Researcher: The target is a DUF2642 domain-containing protein from Paenibacillus albiflavus: MLKRHVTLQQAAVDGKKLHIICKDRRTVIGVAERYEDGYVKIRHNDRVTYILFTDIDKIYNIKQKPY

The starting antibody Fv, numbered sequentially along its heavy (HC) and light (LC) chains, is: VH: QVQLPESGPRLVKPSETLSLTCSVSGESISSGDYEWTWIRQHPGKGLEWIGNIYYNGNTEYSPSLKTRLTISIDTSKNQFYLRLNSATAADTAVYYCARDNLDDDGSDVPNYGMDVWGQGTTVTVSS VL: DIVMTQSPLSLPVTPGEPASISCRSSQSHPYPNVYLPPDWYLQKPGQSPQLLIYLIEYRYSGVPDRFSGSGSGTYFTLKISRVEAEDVGVYYCMQGLENPYTFGQGTKVEIK

Predicted structure:
């Protein structure tokens, strides 16, 4: 639990691309932009999703397309 | 079906340049969803990543080979290439090209991984 | 460089029995869940490698459901629920996130 907060904070600082699987099996892919108040902000193209960290089951760091 | 045949000289003399071509058929090499990759396998050994190229010419190289390595792409011929300068016996291997899938658009489950491989070509570096 | 360490390196099996192959990444992470999710490849005798599993647990299209992947942190497992003769070959885990991208040493699965 505490380690997951640190993981999400660092991913947002580093702009990591994440594949997040929620406890309800919903999946979200995108770049972590911010982690505040227990929510991670994930951007994929023009879409933004906010995920409550307690809804998260699994987090993967995945490769971004090169420029 | 997508195919990635490798071609080039099978015998290379030491100090010469190892040059290979991967010809992509059944799909355009210009897609933004893929990277085009070179992998090699030394005799009796495992797989070693060499490098990759994106259709816009952006490359990544293995640090152990970077000083001798050039990967290039010709989208008009639907081909990408490997050049390894100053070949030595340590470069003797089977060389594969592969398509690395990075497609994550509009999907709950992304498509990732090297999902199409060439048949491999053996290159021997010997005097 | 991230080292992917496979165990066992040789795995003789009887047809119909389960098989399990492990892969450990050398990168230590203080976090749960994996930053460096592996892909799994099979190289059958005389053939090019083929993708089996990507991002730890997703089966590539056409891969039989007797293959499954799992893991977190630095420890990952490929399982075959019932080995068939066509499953023989060398299995590799691979990380494709941090340059240089690296494969495990391979696990040779063979029928005894």
């Amino acid at each position: 639990m505490l380690k997951r907060h640190v993981t999400l904070q660092q991913a947002a600082v580093d702009g990591k691309k994440l594949h997040i699987i929620c406890k309800d099996r919903r999946t979200v892919i995108g770049v972590a932009e911010r982690y505040e108040d227990g929510y991670v902000k994930i951007r994929h193209n023009d879409r933004v999703t906010y995920i409550l960290f307690t809804d998260i089951d699994k987090i993967y760091n995945i490769k971004q397309k090169p420029y | 079906q997508v195919q990635l045949p490798e071609s080039g000289p099978r015998l290379v003399k030491p100090s010469e340049t190892l040059s290979l071509t991967c010809s992509v058929s059944g799909e355009s090499i210009s897609s933004g969803d893929y990277e085009w990759t070179w992998i090699r396998q030394h005799p009796g050994k495992g797989l070693e990543w060499i490098g990759n190229i994106y259709y816009n010419g952006n490359t990544e190289y293995s640090p152990s080979l970077k000083t001798r390595l050039t990967i290039s792409i010709d989208t008009s011929k639907n081909q990408f290439y490997l050049r390894l300068n100053s070949a030595t016996a340590a470069d003797t291997a089977v060389y594969y090209c592969a398509r690395d899938n990075l497609d994550d658009d509009g999907s709950d489950v992304p498509n990732y991984g090297m999902d199409v491989w060439g048949q491999g070509t053996t290159v021997t570096v010997s005097s | 460089d991230i080292v992917m360490t496979q165990s066992p390196l040789s795995l003789p099996v009887t047809p119909g029995e389960p098989a399990s192959i492990s892969c450990r990444s050398s990168q230590s992470h203080p976090y749960p869940n994996v930053y460096l999710p592996p892909d799994w490849y099979l190289q059958k005798p005389g053939q090019s490698p083929q993708l089996l599993i990507y991002l730890i647990e997703y089966r590539y299209s056409g891969v039989p459901d007797r293959f499954s992947g799992s893991g977190s942190g630095t420890y990952f497992t490929l399982k075959i629920s019932r080995v068939e003769a066509e499953d023989v070959g060398v299995y590799y885990c691979m990380q494709g996130l941090e340059n240089p991208y690296t494969f495990g040493q391979g696990t040779k699965v063979e029928i005894k």

Modeller: All structures and outcomes here come from computation, not experiment.

Researcher: The first round is LC Y31D+L97P. LC Tyr31 rests against target Thr7, and LC Leu97 against target Asn61, Ile62 and Lys63. Good or bad for binding?

Modeller: Good, by prediction, so this becomes the working design. LC Asp31 hydrogen-bonds to Thr7, LC Pro97 keeps leucine's partners, and HC Asp100 replaces HC Glu60 in a salt bridge to Lys63. Proline may steady its loop, but neither substitution can be credited alone.

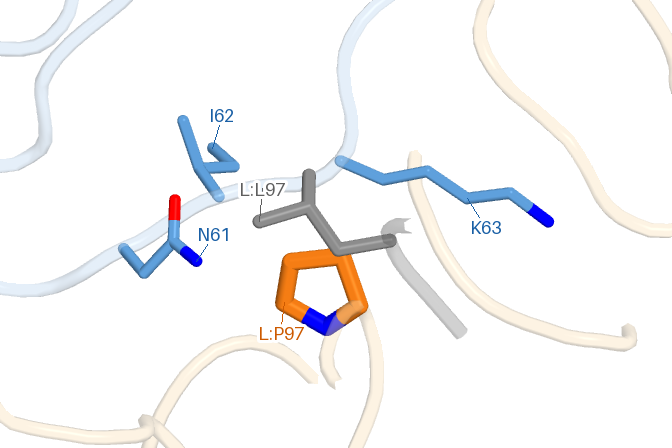
LC L97P beside target Asn61, Ile62 and Lys63, with the old side chain gray, the new orange and target residues blue. Throughout, dashed lines are the polar contacts of just the one model drawn; some don't hold up in repeat predictions, and the text doesn't count them.

Researcher: LC Asp31 bonds to target Thr7, and LC Ile56 touches target Tyr60. What's the likely effect of LC D31Y+I56D?

Modeller: A predicted gain in binding, and both carry forward. The restored tyrosine now lies along target Thr7, Gln10, Ala11, Asp14 and Lys16, hydrogen-bonding to Asp14, while LC Asp56 hydrogen-bonds to Tyr60. Either the ring's coverage of the helix or the new polar partner for Tyr60 could help.

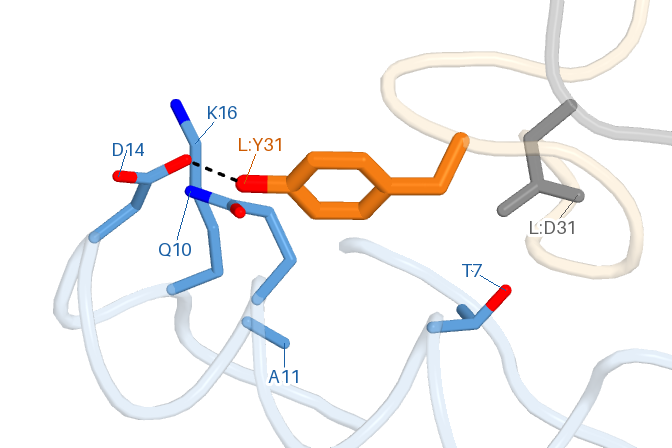
LC D31Y with target Thr7, Gln10, Ala11, Asp14 and Lys16.

Researcher: HC Tyr112 touches target Ile62 and Lys63, hydrogen-bonding to Lys17 and the Lys63 backbone. LC Pro37 meets target Tyr60. How would HC Y112M + LC P37H change engagement?

Modeller: It greatly weakens predicted engagement and is dropped. No reliable bound arrangement emerges. Methionine lacks tyrosine's ring and hydroxyl, and histidine may reshape the loop, but both explanations are conjecture.

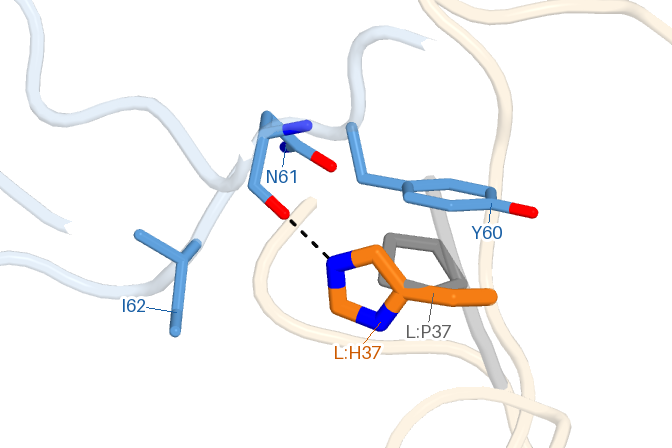
LC P37H with target Tyr60, Asn61 and Ile62.

Researcher: HC Asn58 hydrogen-bonds to the backbone of target Tyr67. Can HC N58M be regarded as beneficial?

Modeller: No, it is predicted to be inconsequential, so asparagine stays. Methionine trades that bond for contact with target Pro66, apparently an even exchange.

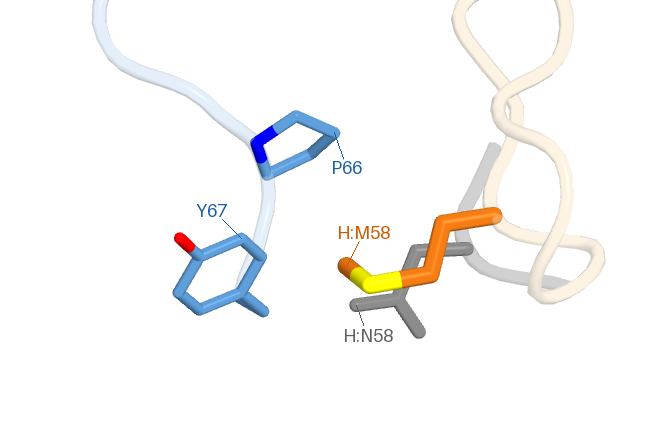
HC N58M with target Pro66 and Tyr67.

Researcher: LC Glu57 forms a salt bridge with target Arg25. Does LC E57Y give better affinity than the working design has?

Modeller: No, far poorer predicted affinity, so glutamate stays. Tyrosine settles against target Thr27, which probably cannot repay the lost charge pairing.

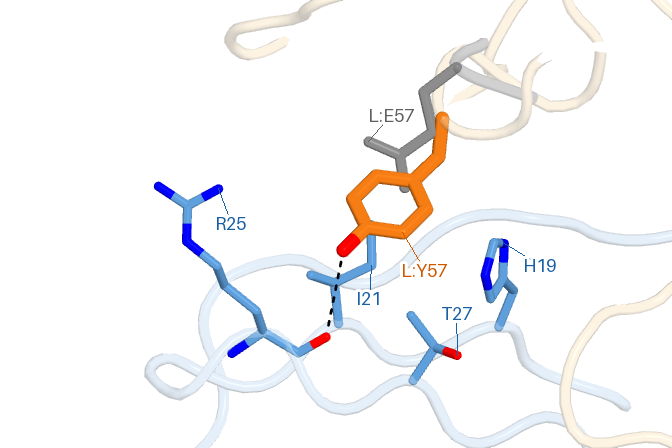
LC E57Y with target His19, Ile21, Arg25 and Thr27.

Researcher: HC Asp100, in CDR-H3, pairs with target Lys63. Does the antibody bind better with HC D100R?

Modeller: No, it is expected to bind far worse, and aspartate remains. The variant cannot be placed reliably on the target. Arginine plausibly repels the lysine that aspartate attracts.

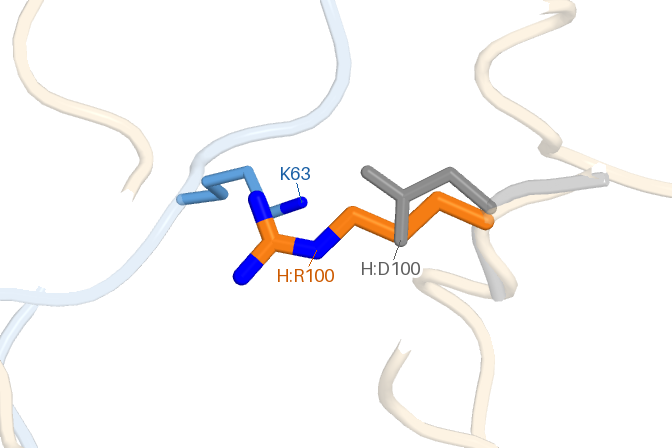
HC D100R, overlaid on the working design's pose, with target Lys63.

Researcher: LC Tyr35 touches target Tyr60 and makes backbone-to-backbone hydrogen bonds with Ile59 and Asn61. Is LC Y35D good or bad for binding?

Modeller: Very bad, as modelled, and it is discarded. Those contacts survive, although LC Pro30 loses target Lys16 and Asn61, and LC Glu57 takes over LC Asp56's bond to Tyr60. The ring may organize its surroundings in a way aspartate cannot.

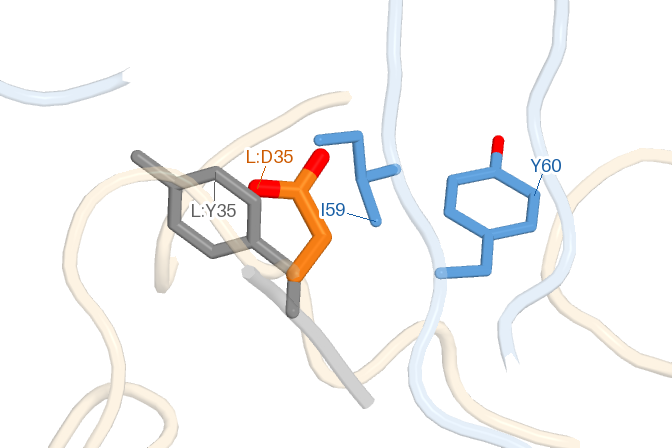
LC Y35D with target Ile59 and Tyr60.

Researcher: HC Asn58 still bonds to target Tyr67, and LC Tyr35 lies along target Ile59 to Asn61. What's the likely effect of HC N58E + LC Y35E?

Modeller: A large predicted loss in binding, so neither is kept. HC Glu58 touches target Pro66. LC Glu35 preserves the backbone bonds, but LC Pro30 again loses contacts. The resemblance to LC Y35D suggests the missing ring matters, though this pair doesn't isolate it.

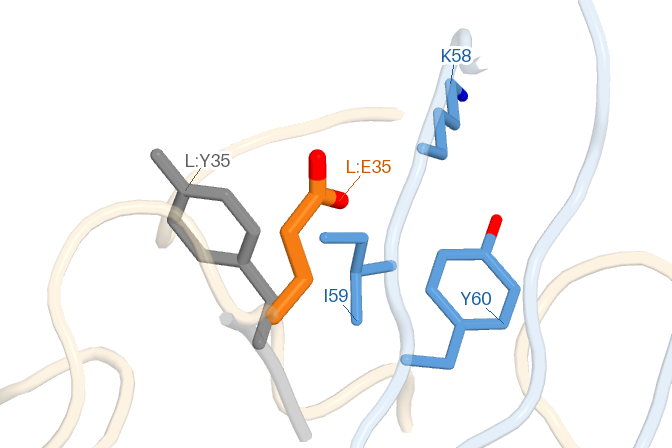
LC Y35E with target Lys58, Ile59 and Tyr60.

Researcher: HC Tyr54 sits against target Pro66, while LC Leu36 only grazes target Asn61. How would HC Y54Q + LC L36S change engagement?

Modeller: It weakens computed engagement, so the working design stands. Both positions keep their contacts, but HC Glu35 leaves Pro66 and HC Asn58 loses its bond to target Tyr67. Aromatic rings stack well on proline, so glutamine may fit less well, though serine could also contribute.

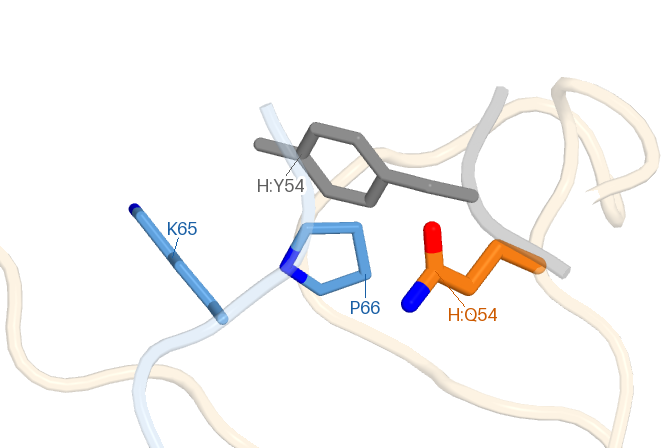
HC Y54Q with target Lys65 and Pro66.

Researcher: LC Tyr58 touches and hydrogen-bonds to target His19, and LC Gly96 just brushes target Lys63. Can LC Y58Q+G96W be considered beneficial?

Modeller: No, it is predicted to be highly detrimental and is set aside. There is no dependable complex to inspect. Tryptophan might crowd the Lys63 site, and glutamine might support His19 less well than a ring.

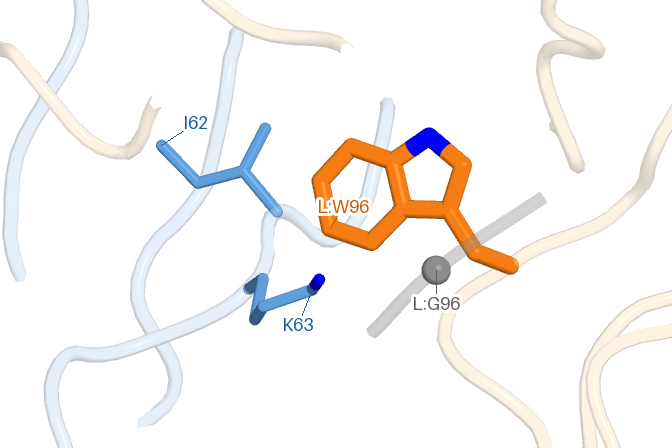
LC G96W with target Ile62 and Lys63.

Researcher: LC Asn33, in CDR-L1, scarcely reaches target Lys3 and Ile59. Does LC N33D improve on the working design's affinity?

Modeller: Yes, predicted affinity is better, and the substitution carries forward. Aspartate nestles against target Lys3, Arg4 and Thr7, with a salt bridge to Arg4 and a backbone hydrogen bond to Thr7. Its size is nearly unchanged, so attraction to this basic helix is the likely reason, although HC contacts also shift.

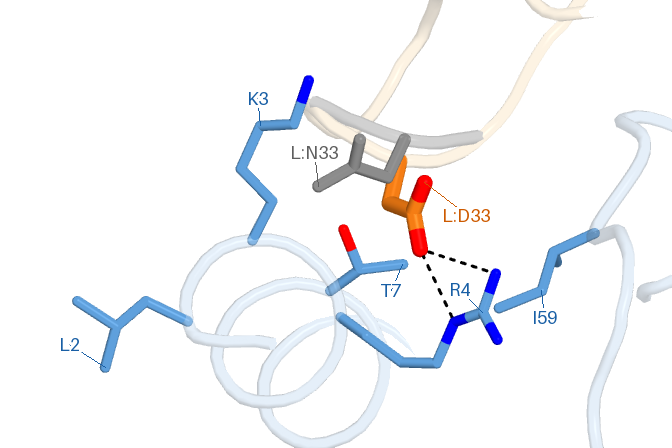
LC N33D with target Leu2, Lys3, Arg4, Thr7 and Ile59.

Researcher: HC Asn58 now touches target Pro66, and LC Asp56 hydrogen-bonds to target Tyr60. Is binding better with HC N58M + LC D56W?

Modeller: No, modelled binding is far worse, and both are dropped. Methionine touches target Pro66 and Tyr67. Tryptophan meets target Ile21 and Tyr60 without the hydrogen bond, and LC Asp33 loses some helix contacts. Since HC N58M alone makes little difference in the earlier design, suspicion falls on the bulky tryptophan.

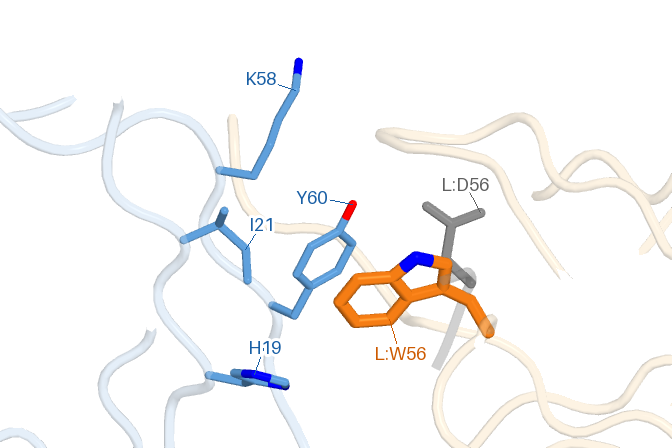
LC D56W with target His19, Ile21, Lys58 and Tyr60.

Researcher: HC Tyr54 leans on target Pro66, and HC Pro110 on target Ile29. Good or bad for binding: HC Y54H+P110A?

Modeller: Bad, by prediction, so neither stays. Histidine still meets Pro66, but alanine has no lasting target contact, and other CDR-H3 contacts rearrange. Losing proline's packing and rigidity may be responsible, as may the smaller ring at HC 54.

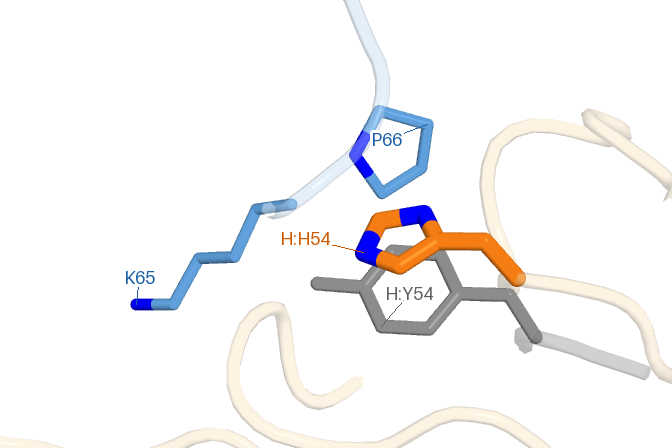
HC Y54H with target Lys65 and Pro66.

Researcher: LC Tyr35 holds target Ile59 and Asn61 through its backbone and touches Tyr60. What's the likely effect of LC Y35G?

Modeller: A large loss in expected binding, so tyrosine remains. Glycine keeps only the Ile59 bond, and LC Glu57 loses its salt bridge to target Arg25. Removing the ring probably costs both packing and loop order.

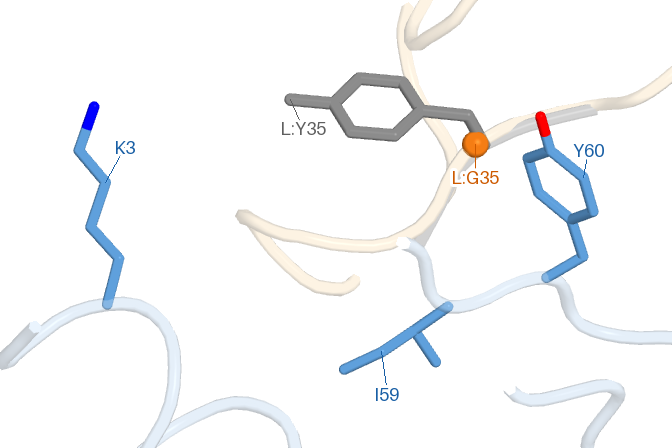
LC Y35G with target Lys3, Ile59 and Tyr60.

Researcher: HC Tyr54 contacts target Pro66. HC Tyr112 touches target Ile62 and bonds to Lys17 and the Lys63 backbone. How would HC Y54S+Y112H change engagement?

Modeller: It sharply weakens predicted engagement and is not adopted. Serine still touches Pro66, but histidine makes no persistent contact, and HC Asp105 and Asp108 lose their bonds to target Lys65 and Thr27. Histidine may lack tyrosine's reach, though serine could share the blame.

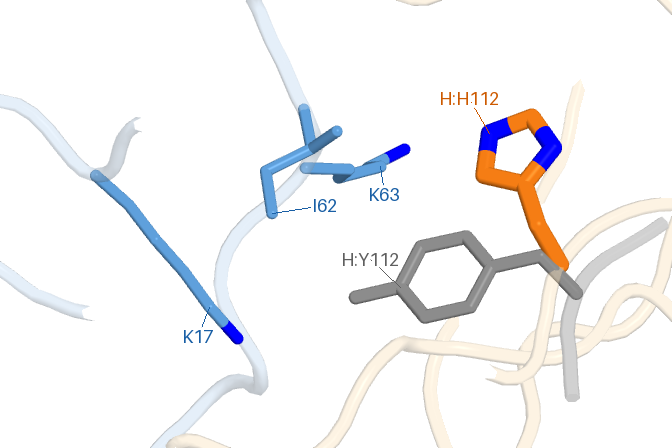
HC Y112H with target Lys17, Ile62 and Lys63.

Researcher: Which design is best overall?

Modeller: The one carrying LC N33D+I56D+L97P, predicted to bind far better than the start: VH: QVQLPESGPRLVKPSETLSLTCSVSGESISSGDYEWTWIRQHPGKGLEWIGNIYYNGNTEYSPSLKTRLTISIDTSKNQFYLRLNSATAADTAVYYCARDNLDDDGSDVPNYGMDVWGQGTTVTVSS VL: DIVMTQSPLSLPVTPGEPASISCRSSQSHPYPDVYLPPDWYLQKPGQSPQLLIYLDEYRYSGVPDRFSGSGSGTYFTLKISRVEAEDVGVYYCMQGPENPYTFGQGTKVEIK

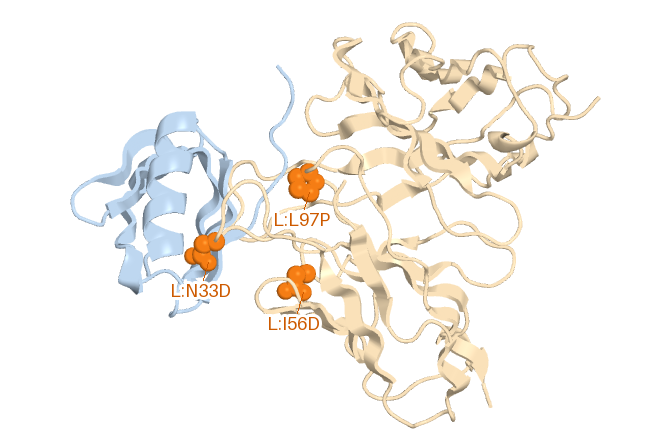
The final complex, with the target pale blue, the binder pale orange and side chains that differ from the start as orange spheres.

Researcher: What does this target want from a binder?

Modeller: The predictions favor acids facing its basic residues: LC Asp33 at target Arg4, LC Glu57 at Arg25 and Lys58, and HC carboxylates around Lys17, Lys63 and Lys65. They also favor tyrosines: LC Tyr31 along the target's helix, LC Tyr35 beside its strand and, judging only from paired substitutions, HC Tyr54, HC Tyr112 and LC Tyr58. Paired evidence likewise supports a small hydrogen-bonding residue at LC 56 and prolines at LC 37, LC 97 and HC 110, while HC 58 tolerates methionine on its own.

They disfavor a positive charge at HC 100, losing the acid at LC 57 and, probably, tryptophan at LC 56 or 96. Acids don't suit every position: at LC 35, aspartate keeps the backbone bonds yet is predicted to bind far worse than tyrosine.